User: The target is a DUF5615 family PIN-like protein from Cytophagales.

Target sequence: MKLYLDENLSPRFRTCFDSNRFEVFTFQFMGWQGKKNGELLLLLQQEKFRGLITADQLMYSDEQLRRSGLHFFLVRSASDALPDRLSLMNRLNSFLLEHDEKLRQATASKSIVTDGIVSPDLPAGAHLVWIR

Starting nanobody: QVQLVETGGGLVQAGGSLRLSCAASGNNFSDFWFGWFRQAPGKQRELVAAILDTGSTMYADSVKGRFTISRDNTKGSVYLQMNSLKPEDTAVYYCAAETVSPDIGYKMYWGRGTQVTVSS

The two are predicted to dock like this:
Amino acid sequence: MKLYLDENLSPRFRTCFDSNRFEVFTFQFMGWQGKKNGELLLLLQQEKFRGLITADQLMYSDEQLRRSGLHFFLVRSASDALPDRLSLMNRLNSFLLEHDEKLRQATASKSIVTDGIVSPDLPAGAHLVWIR
Amino acid sequence: QVQLVETGGGLVQAGGSLRLSCAASGNNFSDFWFGWFRQAPGKQRELVAAILDTGSTMYADSVKGRFTISRDNTKGSVYLQMNSLKPEDTAVYYCAAETVSPDIGYKMYWGRGTQVTVSS
């Protein structure tokens, strides 16, 4: 499953995800420096990505996310310390592994990951319900 | 500690072919993701083709069906076969490598580039 690590996250975090299940791409490898908002979402659709991992939900409207058909993972760490951020990425990886089949079949979802807690943000529009 | 050296660039007529080679030095070649990027004068560098450690490939829409990326893990080389070349393909072509390692984290390595010029 192809996932994209947004430019507002360190590219090193791509190493936190199971490489047998997930191909996690960075802006540096894709050559997408400065791609954001609707432009980024269109590129992700064209390249058959299934998910976007980002630290900044304010970059994306609920309508843009719904039209993209992408899973949206907003990550919020308790601190900026590297160990705390790595722990959060590892917990996102565990969530992705647990829900892999459902995520592959679904077309759109939104999740907030805070300190290893994954909670759907339920704005008006399309949502995926995570089974935990 | 990875060096990348591109070869095979040059001048070619539109409709012609070139094969670019990228020799990679260093350990763990089979673990790397490789990409060919290009930069035309006055434009930003863009990804042209990528090949993952699994052999999975990706192509920019502008080159799909014309370009083929490949890798030889035994020789430590990456190739870009470019067919049906157009004047719009004129650029400096760069080989790039990305590693995934828990110890090192994320690292991008770049070659010096090779000029490809397609005349009409």

Expert: All structures and binding outcomes here are computed predictions, not measurements.

User: With each chain numbered sequentially, does the nanobody lose affinity with F34Y and Y59L?

Expert: No, predicted affinity is preserved. Either ring at 34 only grazes target F29, and Y59L gives up just a faint contact with target E47. The starting sequence remains the working design.

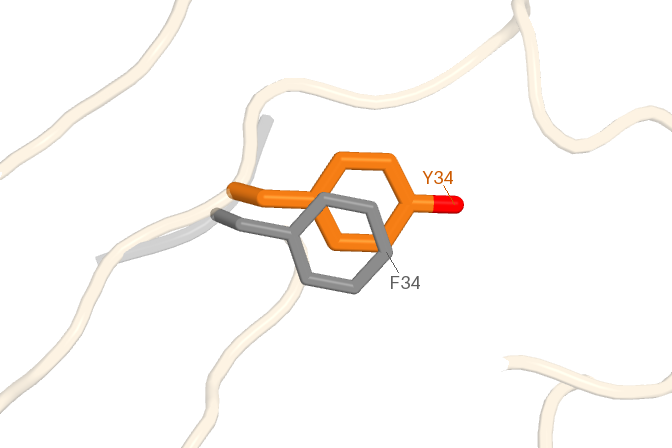
F34Y, with the old side chain gray and the new orange; target residues, blue in close-ups, are too distant to appear here. In every panel, a dashed line is a polar contact in that particular model; only those that persist from model to model count as bonds in the text.

User: True or false: with F34P and L52I, it no longer binds as well.

Expert: True, it is predicted to bind far less well. Binder L52 lies against target E23, F25 and F29, while the variant has no reliable placement. Isoleucine may fit poorly, or proline may distort its strand.

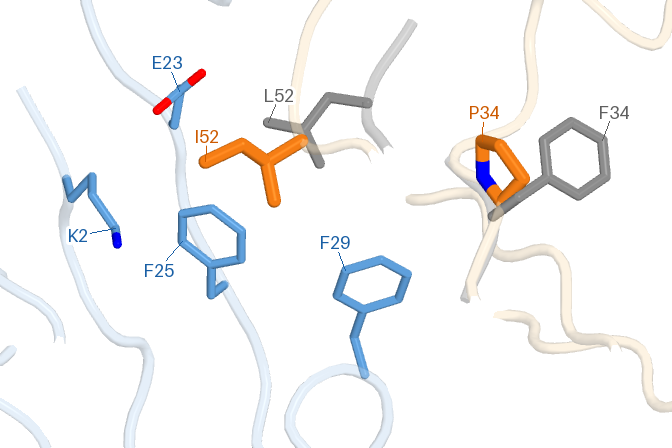
L52I and F34P overlaid on the earlier pose, with target K2, E23, F25 and F29.

User: What would you expect E98W and S101T to do to binding?

Expert: Probably weaken it greatly. Binder E98 forms a salt bridge with target R14 and a hydrogen bond to target T26, whereas S101 has no lasting contact. No dependable complex is predicted, plausibly because tryptophan removes the charge and adds bulk.

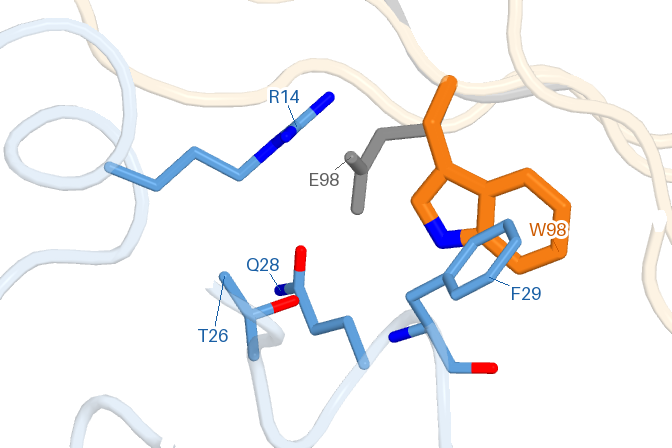
E98W overlaid on the earlier pose, with target R14, T26, Q28 and F29.

User: True or false: the T99S variant binds less tightly than the working design.

Expert: False; it is predicted to bind more tightly. T99 has no steady contact, but S99 makes a backbone hydrogen bond with target R14. Losing threonine's methyl group may let this loop, CDR3, settle differently: its P102 replaces V100 against target T15, and its Y106 shifts from target T26 to R14. T99S joins the working design.

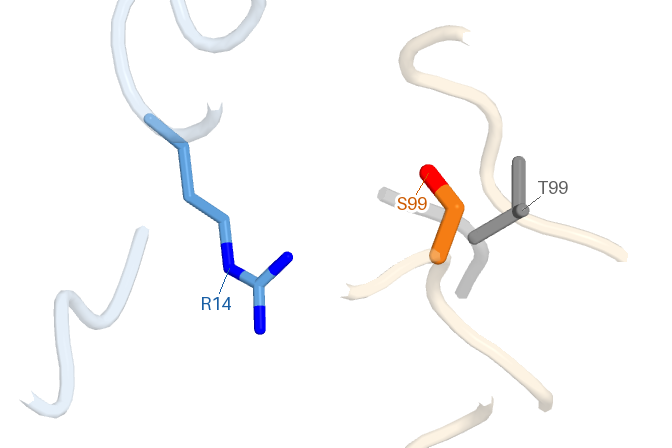
T99S beside target R14.

User: Does a step combining L52D, E98G and S99V lose affinity?

Expert: Yes, predicted affinity falls sharply, and the binder's placement is uncertain. Each edit is suspect: D52 puts an acid near target E23, G98 cannot form the salt bridge to target R14, and V99 restores threonine-like branching.

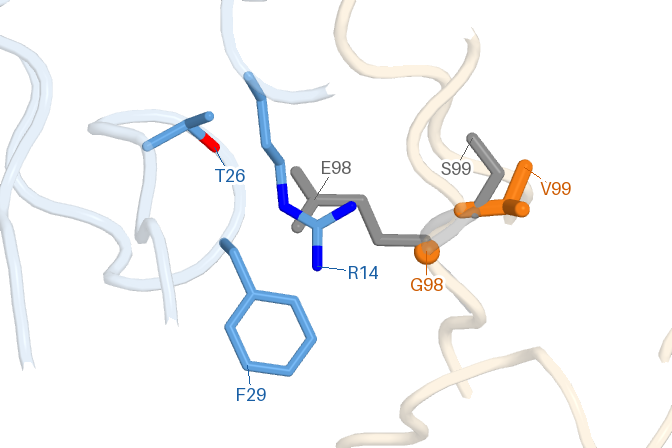
E98G and S99V overlaid on the earlier pose, with target R14, T26 and F29.

User: True or false: with L52R and Y106S, binding falls short of the working design's.

Expert: True, far short in the prediction, with no trustworthy pose. Arginine brings charge to leucine's place against target F25, and serine lacks the ring that rests on target P11, R12 and R14. Either could be responsible.

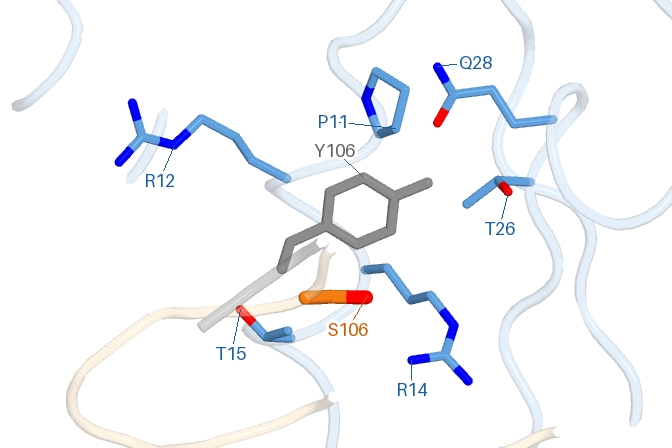
Y106S overlaid on the earlier pose, with target residues including P11, R12, R14 and Q28.

User: What effect would you expect from W33R, D53H and S56R?

Expert: Stronger binding is expected. R33 covers less of the target than tryptophan, but still touches its F25 and F29 and hydrogen-bonds to its V24 backbone. H53 gains a hydrogen bond to the target's S19 backbone, and R56 turns a glancing contact with target E23 into a salt bridge.

Together, these may outweigh having the arginines near the target's positive R14 and K2. All three edits carry forward.

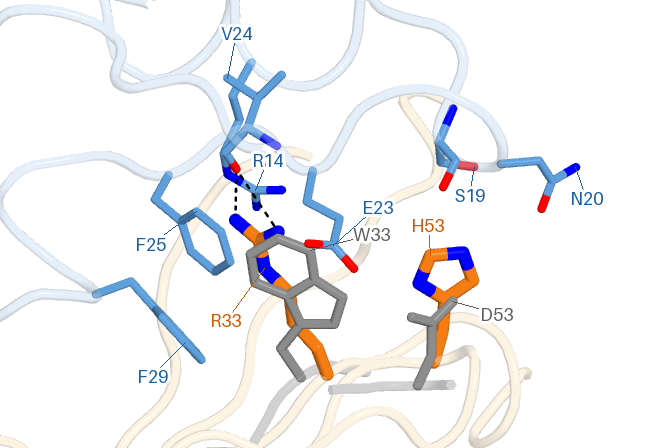
W33R and D53H with target residues including R14, S19, V24, F25 and F29.

User: True or false: the variant with P102G and Y106W binds less tightly.

Expert: True, modelled binding is much weaker. Glycine largely loses proline's contact with target T15 and may loosen the loop. W106 reaches target P11, R12 and Q28, but lacks Y106's backbone hydrogen bond with target R14.

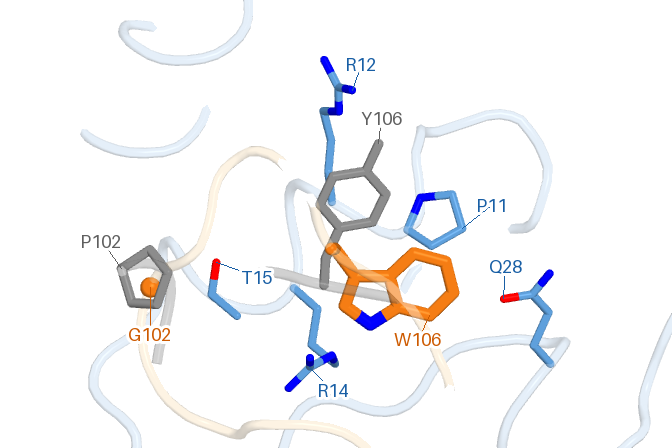
Y106W and P102G with target P11, R12, R14, T15 and Q28.

User: Do F32Y and E98D cost affinity?

Expert: No, predicted affinity rises. Neither residue at 32 steadily touches the target, and the shorter D98 keeps the salt bridge to target R14 and contact with target F29. Binder V100 moves from target S19 to R14, but the contacts do not clearly explain the gain. Both edits enter the working design.

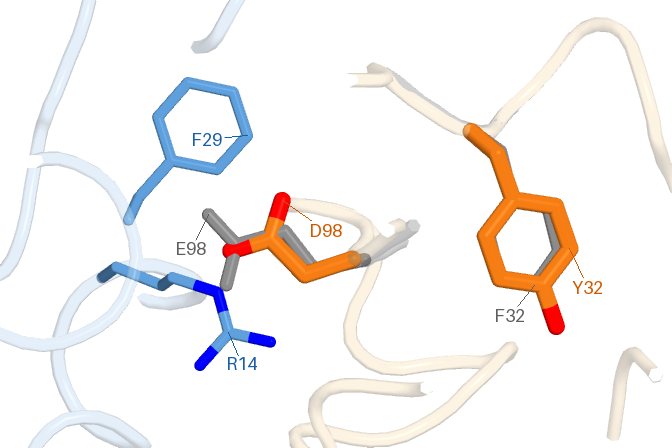
E98D and F32Y with target R14 and F29.

User: True or false: with R33W and S99G, the binder no longer binds as well.

Expert: False; it is predicted to bind about as well. W33 trades the hydrogen bond to target V24 for broad contact with target R14, E23, V24, F25 and F29. G99 keeps the backbone bond with target R14. Neither edit is adopted.

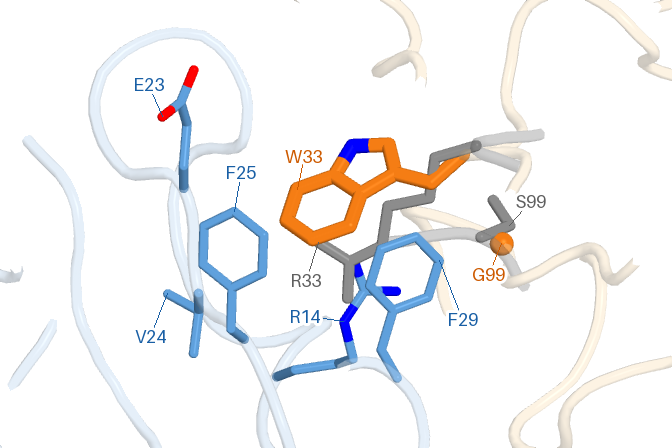
R33W and S99G with target R14, E23, V24, F25 and F29.

User: What would you expect from M58W, D98F and S99Q, if anything?

Expert: Much weaker binding is predicted, with no settled pose. Binder M58 fits against target K2, F25 and M30, where a rigid tryptophan may be too large. F98 cannot pair with the charge of target R14, and Q99 may disturb the backbone bond to that same arginine. This step cannot separate their effects.

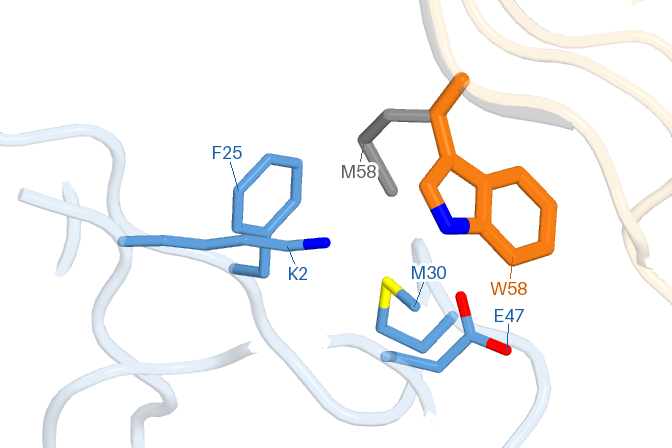
M58W overlaid on the earlier pose, with target K2, F25, M30 and E47.

User: True or false: the L52E variant binds less tightly than the working design.

Expert: True, it is predicted to bind far less tightly. Leucine rests against target E23 and F25; glutamate loses the F25 contact and sets its negative charge beside E23. Lost hydrophobic packing and repulsion are the likely causes.

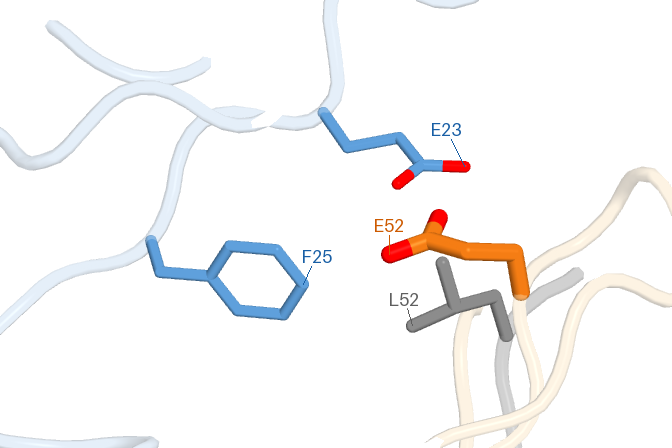
L52E with target E23 and F25.

User: Does the variant with L52R and M58K lose affinity?

Expert: Yes, computed affinity drops steeply, and the binder cannot be placed reliably. Its L52 and M58 both cover target F25, with M58 also reaching target M30. Although arginine could in principle pair with target E23, two charged side chains probably suit this oily patch poorly.

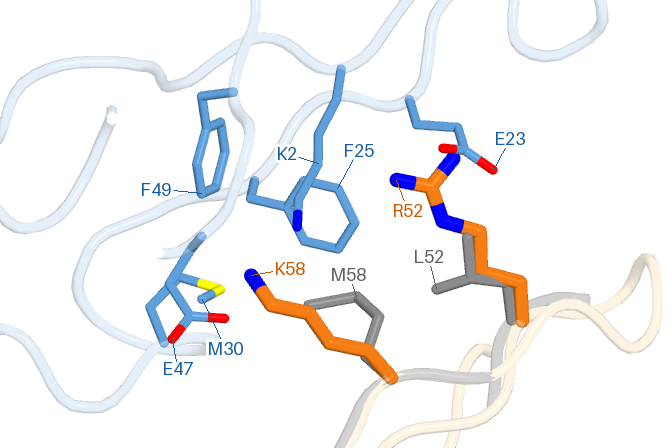
M58K and L52R overlaid on the earlier pose, with target residues including K2, E23, F25 and M30.

User: True or false: with F34Y, H53P and P102N, the binder no longer matches the working design.

Expert: True, it is predicted to bind less well. Position 34 still only brushes target F29, P53 loses histidine's now faint contact with target S19, and N102 leaves target T15 to graze R12. Binder S99 and Y106 both lose their backbone hydrogen bonds with target R14, so a shifted CDR3 may explain the decline.

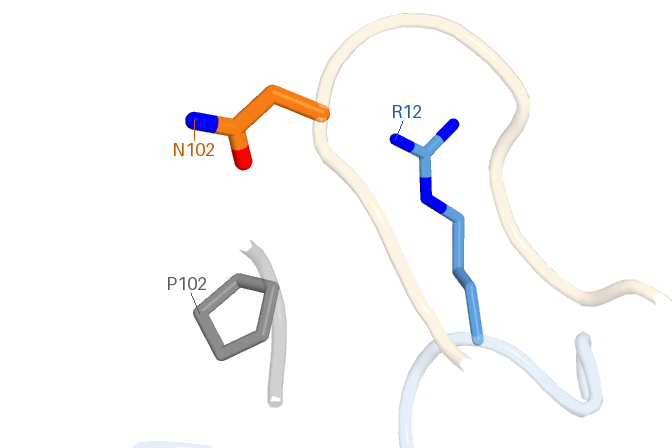
P102N beside target R12, with the earlier binder overlaid on the new pose.

User: What would you expect R33W alone to do to binding?

Expert: Weaken it greatly, according to the prediction, which yields no convincing pose. Binder R33 hydrogen-bonds to the target's V24 backbone and touches its F29. Yet tryptophan is tolerated in the starting design and alongside S99G, so losing that bond is not a full explanation. Its fit seems to depend on the surrounding sequence, perhaps on how CDR3 can adjust.

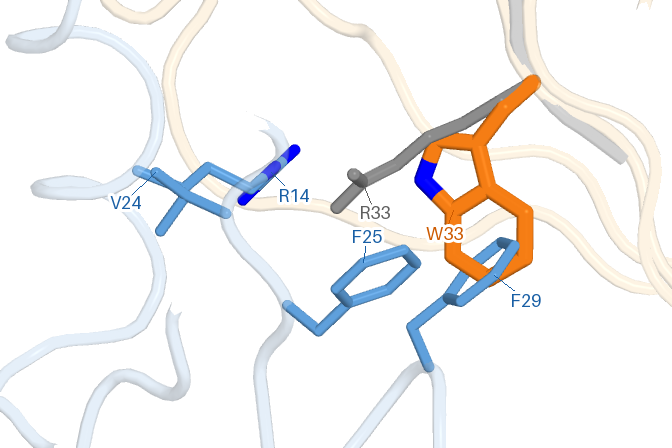
R33W overlaid on the earlier pose, with target R14, V24, F25 and F29.

User: True or false: the variant with R33S, T54F and R56K binds less tightly.

Expert: True, modelled binding is far weaker, and the arrangement is uncertain. S33 is probably too short to reach target V24 and F29, while F54 adds bulk where threonine just skims target E23. K56 keeps the positive charge but may not reproduce arginine's salt bridge to E23.

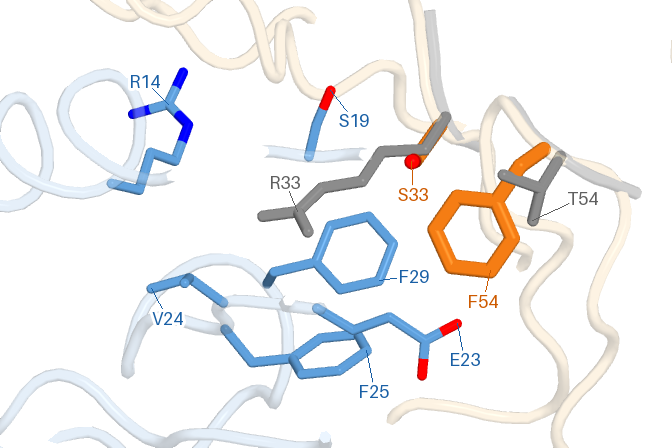
R33S and T54F overlaid on the earlier pose, with target R14, S19, E23, V24, F25 and F29.

User: Does a step with R56L, M58F and G105Y cost affinity?

Expert: Yes, a large loss is predicted, without a dependable pose. Leucine cannot keep the salt bridge to target E23. F58 puts a stiff ring where methionine adapts to target K2, F25 and M30, and Y105 may crowd target R14 and T15, which glycine only just reaches.

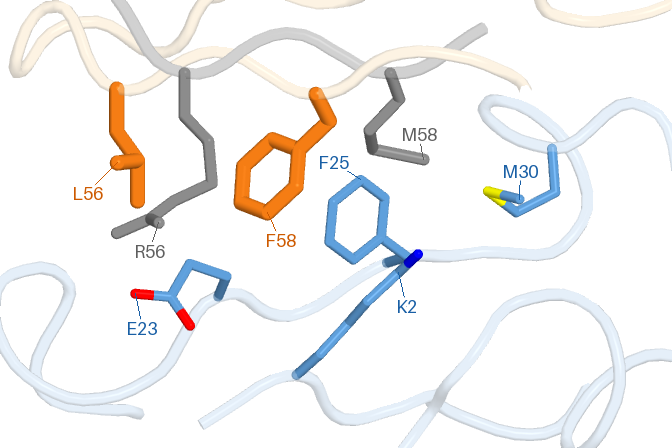
M58F and R56L with target K2, E23, F25 and M30.

User: True or false: with P102Y, the binder no longer binds as well as the working design.

Expert: False; predicted binding is about equal. Tyrosine keeps little of proline's contact with target T15, and binder V100 and Y106 lose contacts with target R14. Binder H53 and V100 engage target S19 instead, which may compensate. The edit is not kept.

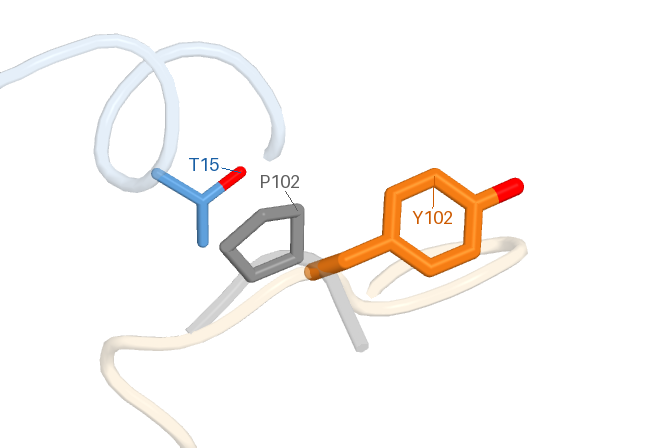
P102Y beside target T15.

User: Which design is best overall?

Expert: The working design, carrying F32Y, W33R, D53H, S56R, E98D and T99S. It is predicted to bind far better than the start, and its interface is modelled with confidence.

Final nanobody: QVQLVETGGGLVQAGGSLRLSCAASGNNFSDYRFGWFRQAPGKQRELVAAILHTGRTMYADSVKGRFTISRDNTKGSVYLQMNSLKPEDTAVYYCAADSVSPDIGYKMYWGRGTQVTVSS

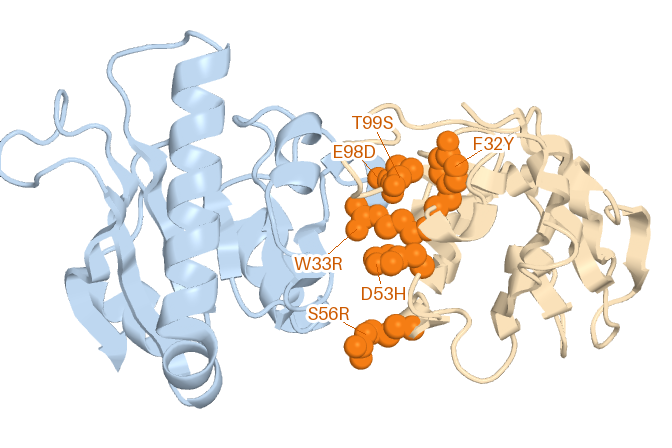
The whole final complex, with the target pale blue, the binder pale orange and the side chains that differ from the start as orange spheres.

User: What does this target want from a binder?

Expert: The predictions favor hydrophobic cover for target F25, F29 and M30, supplied by binder F37, L47, A50, L52, M58 and M108. At target R14, they favor an acid at binder position 98, a small residue at 99, and backbone hydrogen bonds from S99 and Y106. Binder R56 pairs with target E23, and binder R33 reaches the target's V24 backbone, though their gain comes jointly with D53H.

The clearest things to avoid are glutamate at 52 and, in the final sequence, tryptophan alone at 33. Combined edits also suggest avoiding other charges at 52, rings or charge at 58, loss of the acid at 98, and replacement of R56 or Y106.